The starting design was a 65-residue minibinder, two helices joined by a loop, set against a response regulator from Verrucomicrobium. All structures were predicted, and every binding outcome was inferred from them rather than measured.

Target sequence: MPVTSFPPLDQHVVSIAVVDDHSIICAVFRSIAEDTPGLTFAWSAPDVRQGAAALQRELPDLLVVDVNLPDGSGYELARQALQEHRSLKVLVVSTNEGRVYSEQAHKAGARGFVNKNTSPDELLHAINTIRSGGTYFNPALKEPGLA

Starting design: MSEEEEEEEELERRAARLAREYFFAYVRKYREQGRRPTDEDIREVEEEILRYLEEYEEEEKRRRR

Backbone model:
Amino acid sequence: MPVTSFPPLDQHVVSIAVVDDHSIICAVFRSIAEDTPGLTFAWSAPDVRQGAAALQRELPDLLVVDVNLPDGSGYELARQALQEHRSLKVLVVSTNEGRVYSEQAHKAGARGFVNKNTSPDELLHAINTIRSGGTYFNPALKEPGLA
Amino acid sequence: MSEEEEEEEELERRAARLAREYFFAYVRKYREQGRRPTDEDIREVEEEILRYLEEYEEEEKRRRR
């Protein structure tokens, strides 16, 4: 039996892929990945169909998904991708505001949600939180009631 | 890698970094005005950035002639 060992967490590289029909958003994440130690950029896709196909060819560690894609919902893409790939982590991005969008991302299984009008520091913080095994939702999730 | 391939990759990296800087400056101006960019607003800035990058690349080619 081959010996399997865990790589040191702080030394392994995390690959990022992006599904967004705005090429500027894809370029932003590419630049962040290329300029951040421990990140690499895997691929980008402009819609659900091409994102789903790219996932079958090359699974990233972190998938960034826009909510509103020209051919469907980014939430549904994330849900299906997470059902097929349990190790995948998803960050949802959107121009939409409000806790309902964070909650929809959480229901889809995403590890985070941020608005596209956020600062670069917050975006990088969200990425670093998720790659470390945490979650990052802004706005924060509503605590479920005990009723 | 050829010298031409290295120069092309360097130009692409600079273009991506410029796009990133432009995007965040754009978003920051919206936040300072109390506005939020819509998907249409992002597409408009994308078009503006693409025109800027096209001019930048043409200027770089002229300087290297």

On the binder's first helix, F23 and F24 covered a largely nonpolar patch formed by target I24, I25, V28, S119 and P120, while binder R17 and R20 made salt bridges with target D35. In the loop, R36 paired with target E97, and binder P37 lay against target N117. The second helix ran past target residues D21 to I24, with binder E46 supplying hydrogen bonds.

## Mutant 1: positions 23 and 36

Our model estimated that F to Y at position 23, together with R to L at position 36, greatly boosted binding. Y23 kept the ring's contacts with target I24, I25 and V28 and added a hydrogen bond to the backbone of target K116. L36 gave up the salt bridge with target E97 but lay against a broader surface of target T95, N96, E97, N115 and N117. The backbone of binder R35 gained a hydrogen bond to target N117, and binder R20 lost contact with target I32. Neither edit was tested alone, so the credit could not be divided. Both were carried forward.

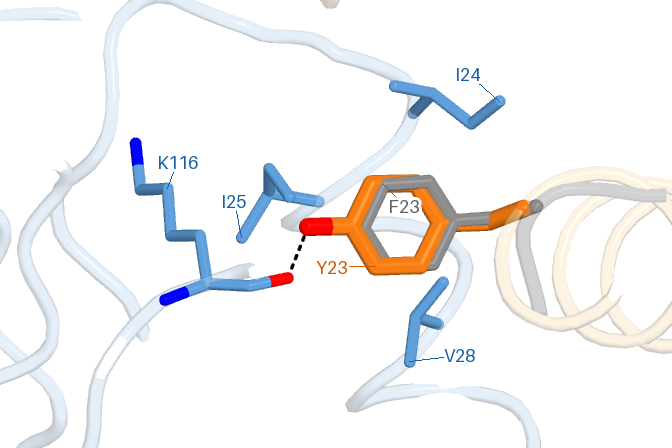
F to Y at position 23, with the old side chain gray, the new one orange, and target I24, I25, V28 and K116 blue. Throughout, dashed lines are the polar contacts of just the one model drawn; the discussion ignores those that don't recur across predictions.

## Mutant 2: position 35

The form with R to E at position 35 was predicted to perform on a par with the best design so far and was not kept. This loop residue bonded to target N117 through its backbone in both forms, which may explain why reversing its charge mattered little.

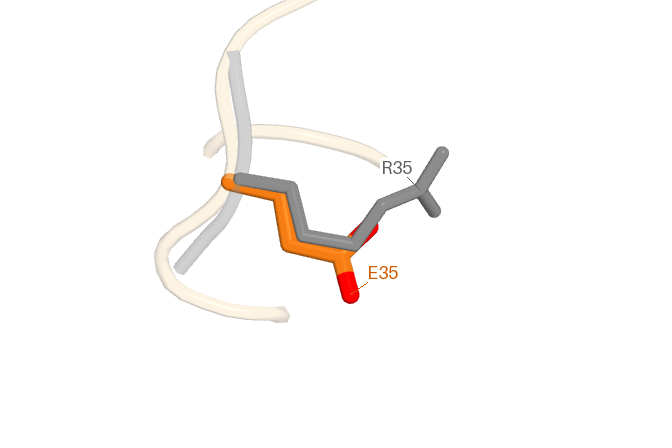
R to E at position 35, with no target residue near enough to be drawn.

## Mutant 3: position 24

Carrying F to Y at position 24, the modelled complex appeared far less stable than that of the best design so far. The ring still met target V28 and P120 but lost target I32 and S119. Binder R20 regained target I32, while binder R31 lost a hydrogen bond to the backbone of target T118. The mostly nonpolar site probably accommodated a hydroxyl poorly, and F24 stayed.

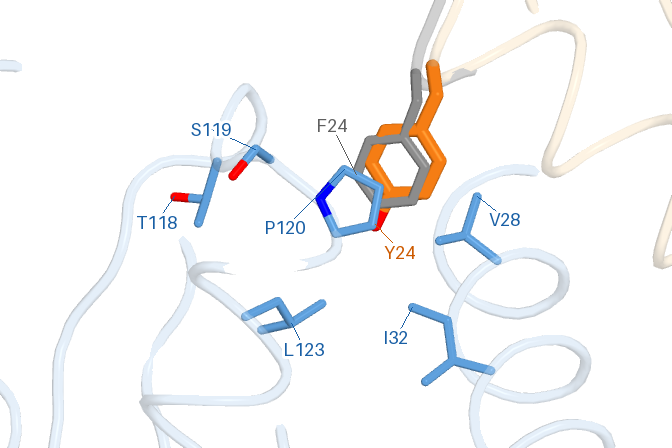
F to Y at position 24, among target V28, I32, T118, S119, P120 and L123.

## Mutant 4: position 16

Our model suggested that A to S at position 16 did not affect recognition of the target. Alanine on the first helix had rested against target S31, whereas the similarly small serine only grazed target A27, R30 and S31. The edit was set aside.

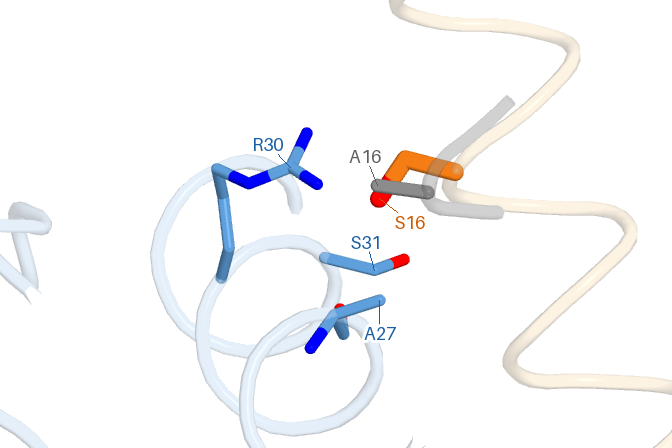
A to S at position 16, near target A27, R30 and S31.

## Mutant 5: position 20

Our model estimated that R to N at position 20 sharply diminished binding. Arginine had touched target V28, hydrogen-bonded to target S31 and formed a salt bridge with target D35. Asparagine merely rested against S31, and binder E46 lost contact with target H22. The short, neutral amide seemingly lacked the reach and charge suited to this site, so R20 was retained.

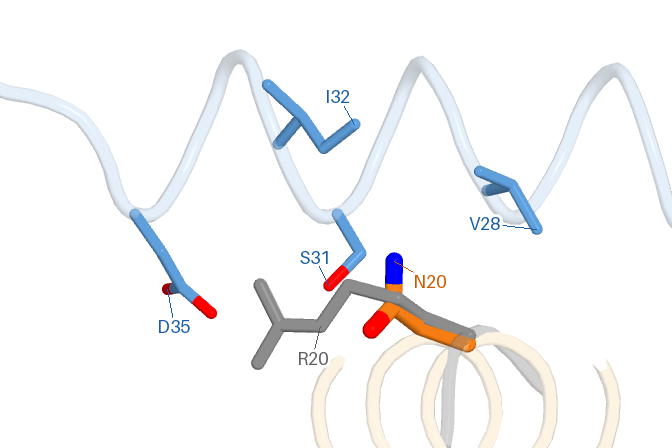
R to N at position 20, with target V28, S31, I32 and D35.

## Mutant 6: position 16

Against the target, the form with A to L at position 16 was predicted to perform better than the best design so far. Where alanine had met target S31, leucine lay against target A27 and R30, and binder R20 gained a hydrogen bond to the backbone of target S31. Since serine had made no difference, the benefit plausibly came from a larger nonpolar group reaching the target helix. L16 was carried forward.

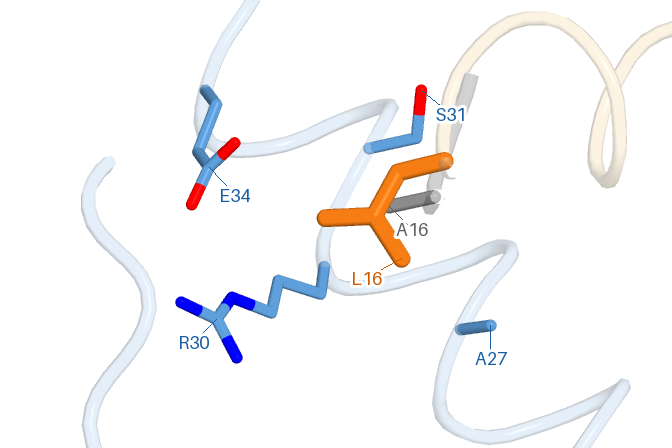
A to L at position 16, with target A27, R30, S31 and E34.

## Mutant 7: position 46

With E to N at position 46, the modelled complex appeared about as stable as that of the best design so far. Asparagine preserved the hydrogen bonds to target S23 and to the backbone of target S23 and I24, while its close packing shifted from S23 to target H22. Hydrogen bonding thus seemed more relevant here than negative charge. E46 stayed.

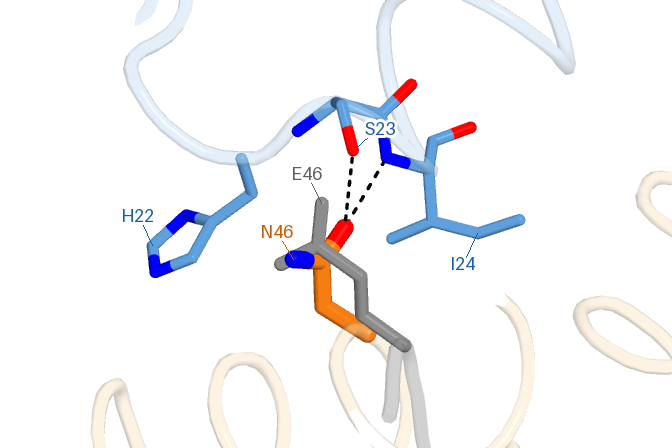
E to N at position 46, beside target H22, S23 and I24.

## Mutant 8: position 30

Our model suggested that Y to D at position 30 hindered recognition of the target. Tyrosine had only brushed target N117, and aspartate made no lasting contact, so the contacts explained little. Aspartate is a poor helix former and may have unsettled the first helix. Y30 was retained.

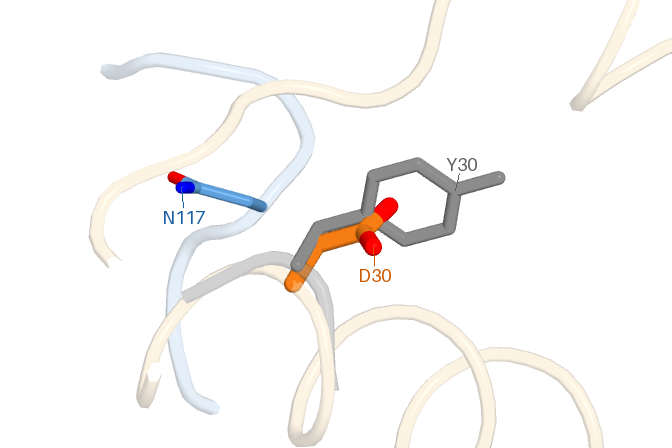
Y to D at position 30, near target N117.

## Mutant 9: position 37

Our model estimated that P to M at position 37 boosted binding. Proline had leaned against target N117, whereas methionine hydrogen-bonded to it through the backbone, and binder L36 gained contact with target L141. Binder R20 lost its bond to the backbone of target S31, and binder F24 and R31 lost packing against target I32 and N117, respectively. Replacing proline frees a backbone NH and may have let the loop settle more favorably. M37 was carried forward.

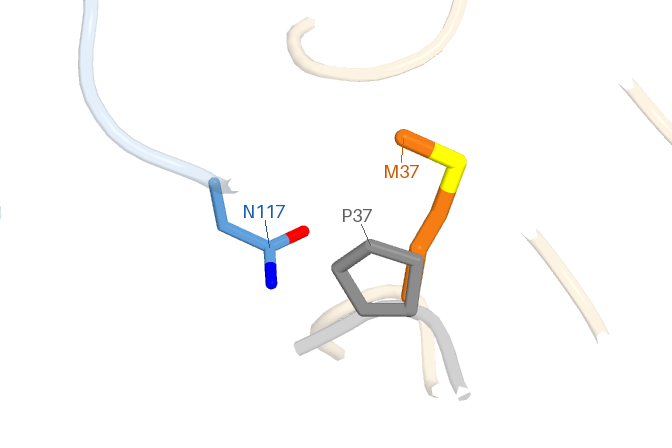
P to M at position 37, beside target N117.

## Mutant 10: positions 50 and 59

The form combining L to M at position 50 with E to R at position 59 was predicted to match the best design so far. M50 reached target I24, which leucine had not, while position 59 stayed out of the interface. Binder E46 gained contact with target H22 but lost its bond to the backbone of target I24. Neither edit was kept.

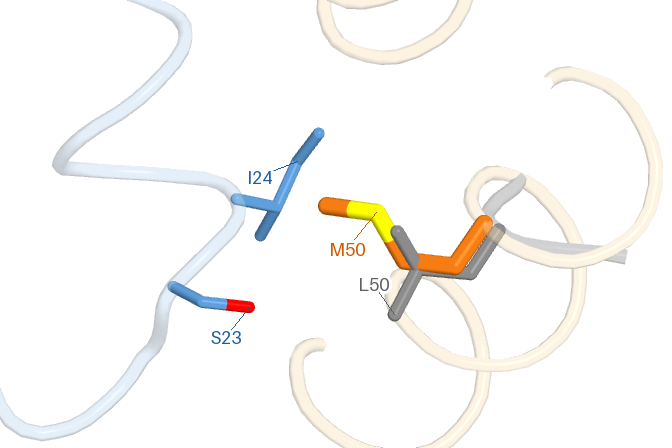
L to M at position 50, near target S23 and I24.

## Mutant 11: positions 42 and 50

Carrying I to L at position 42 and L to M at position 50, the modelled complex appeared as stable as that of the best design so far. L42 kept target H22 and exchanged target K116 for I24 and I25, while binder M50 newly met target S23. Target H22 gained contact with binder E46 but lost its hydrogen bond and packing with binder D39. These shifts may have offset one another, and both edits were dropped.

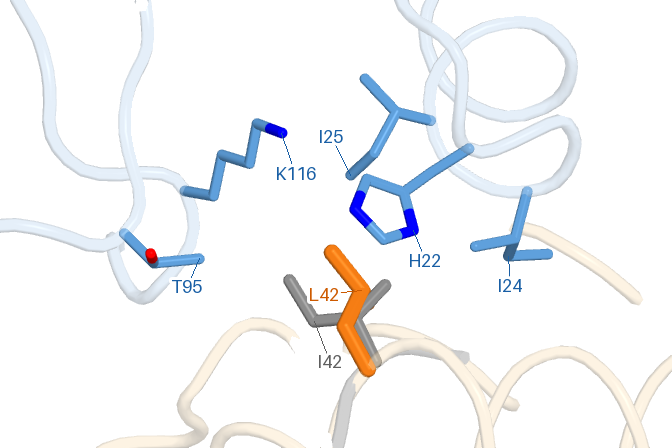
I to L at position 42, among target H22, I24, I25, T95 and K116.

## Mutant 12: position 21

Our model suggested that E to R at position 21 left recognition of the target unchanged. Neither side chain engaged the target consistently. Binder E12 gained a salt bridge with target R30, but binder R20 lost target V28 and binder E46 lost its bond to the backbone of target I24. E21 stayed.

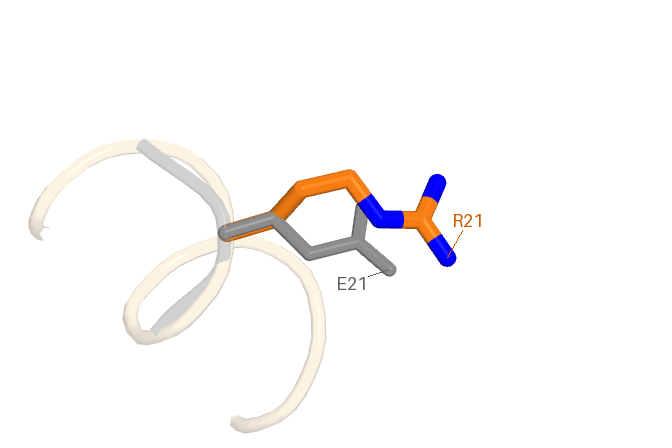
E to R at position 21, with no target residue close enough to show.

## Mutant 13: positions 43 and 46

Our model estimated that R to S at position 43, with E to N at position 46, did not appreciably change binding. S43 still hydrogen-bonded to target H22 but lost arginine's packing there and its salt bridge with target D21. N46 preserved glutamate's hydrogen bonds. Binder I42 gained target I25, and binder D39 lost its hold on target H22. The salt bridge seemed dispensable in this combination, but neither edit was adopted.

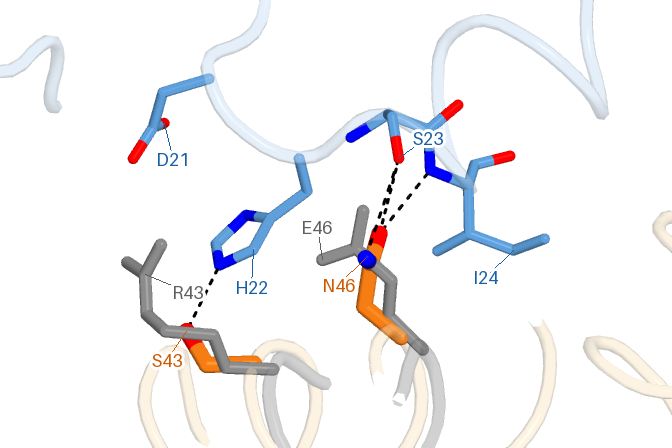
R to S at position 43 and E to N at position 46, with target D21, H22, S23 and I24.

## Mutant 14: position 37

The form with M to S at position 37 was predicted to perform far worse than the best design so far. Serine only skimmed target T95 and N117, the backbone hydrogen bond to N117 disappeared, and binder L36 lost target L141. New contacts from binder R20, L36 and E46 did not compensate. Serine also has a backbone NH, so removing proline could not by itself explain methionine's advantage. The larger, nonpolar side chain may have held the loop in position. M37 was retained.

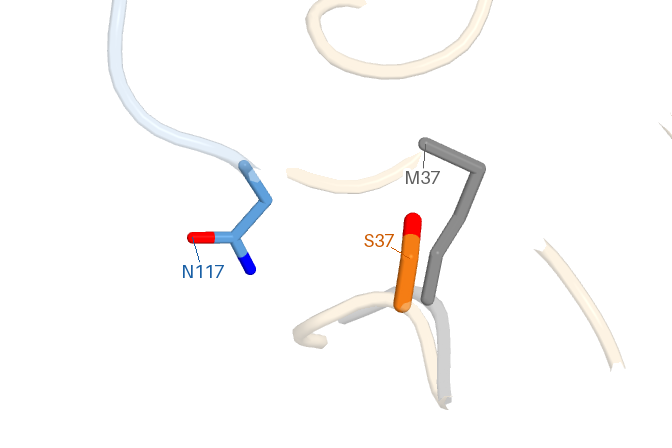
M to S at position 37, beside target N117.

## Mutant 15: positions 38 and 50

With T to N at position 38 and L to M at position 50, the modelled complex appeared no more or less stable than that of the best design so far. Either residue at position 38 only grazed target T95. M50 came into marginal contact with target S23 and I24, and binder E46 lost its bond to the backbone of target I24. Neither edit was kept.

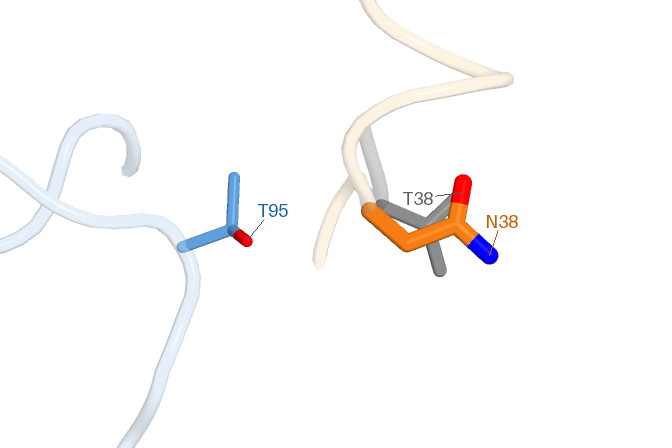
T to N at position 38, near target T95.

## Mutant 16: position 40

Our model suggested that E to A at position 40 did not affect recognition of the target. This second-helix position had no persistent partner on the target in either form, and E40 stayed.

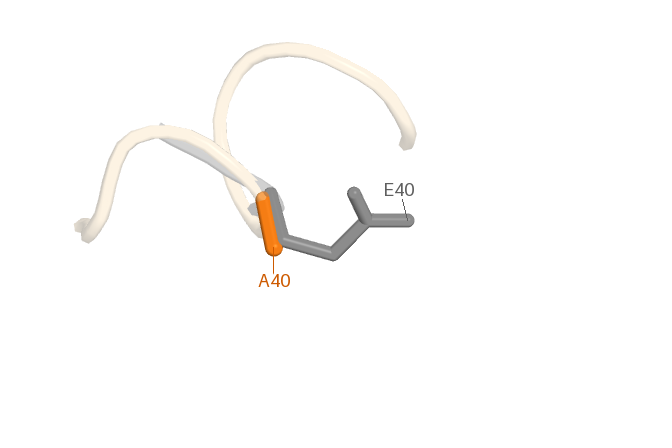
E to A at position 40, with no target residue within drawing range.

## Mutant 17: positions 12 and 42

Our model estimated that E to Q at position 12, with I to L at position 42, left binding about the same. Q12 brushed target R30, where glutamate had made no lasting contact. L42 kept target H22 and traded target K116 for I25. Binder E46 gained contact with target H22, while binder D39 lost its backbone hydrogen bond to it. Both edits were set aside.

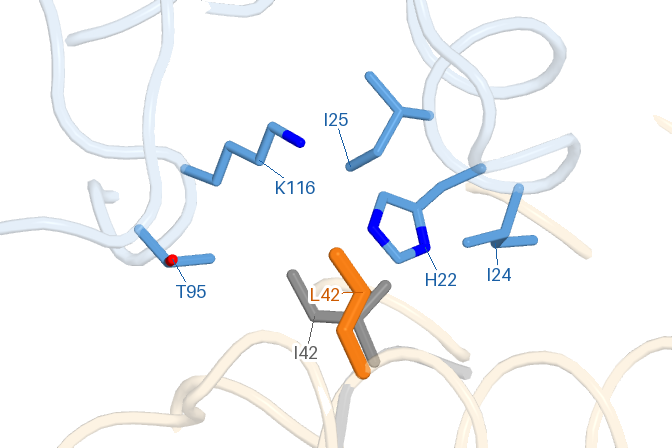
I to L at position 42, with target H22, I24, I25, T95 and K116.

## Mutant 18: position 2

The form with S to T at position 2 was predicted to perform on a par with the best design so far. Neither residue, near the binder's N terminus, engaged the target, and S2 stayed.

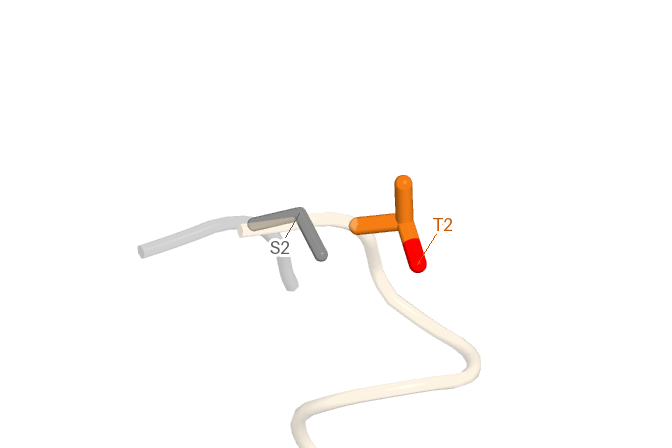
S to T at position 2, with no target residue near enough to appear.

## Mutant 19: position 12

Carrying E to Q at position 12 alone, the modelled complex appeared as stable as that of the best design so far. Glutamine again added only a glancing contact with target R30, apparently too slight to matter, and was not adopted.

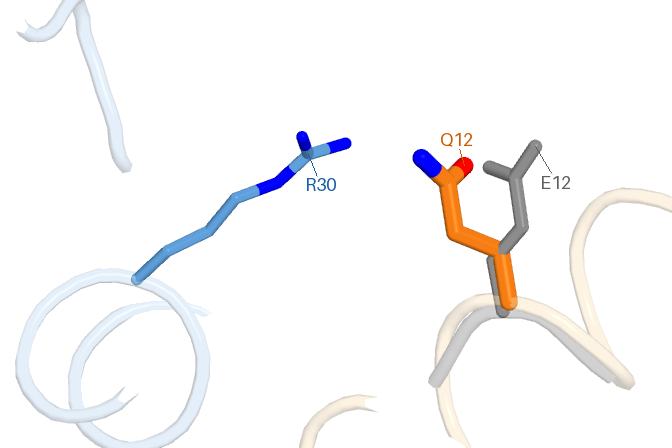
E to Q at position 12, near target R30.

## The final design and the target's preferences

The overall best was mutant 9, which carried L16, Y23, L36 and M37. It was predicted to bind far better than the starting design, and its interface was modelled with confidence.

Final design: MSEEEEEEEELERRALRLAREYYFAYVRKYREQGRLMTDEDIREVEEEILRYLEEYEEEEKRRRR

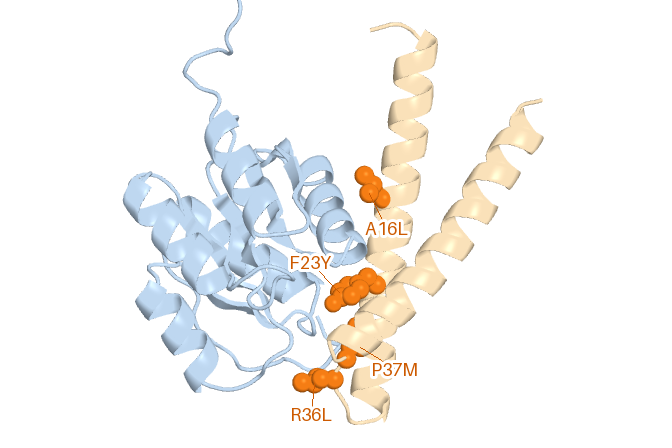
The whole final complex, with the target pale blue, the binder pale orange, and side chains that differ from the start as orange spheres.

On the binder's first helix, the predictions favored leucine at position 16 against target A27 and R30, and a long, positive arginine at position 20 reaching target S31 and D35. The aromatic sites differed. Tyrosine at position 23, favored jointly with leucine at position 36, bonded to the backbone of target K116, whereas position 24 preferred phenylalanine against target V28 and P120. In the loop, methionine was favored at position 37, with its backbone bonded to target N117.

On the second helix, the predictions accepted isoleucine or leucine at position 42, and glutamate or asparagine at position 46 for hydrogen bonding to target S23 and I24. Edits at peripheral positions such as 2, 12, 21 and 40 brought no predicted gain. The choices the predictions argued against were asparagine at position 20, tyrosine at position 24, aspartate at position 30 and serine at position 37.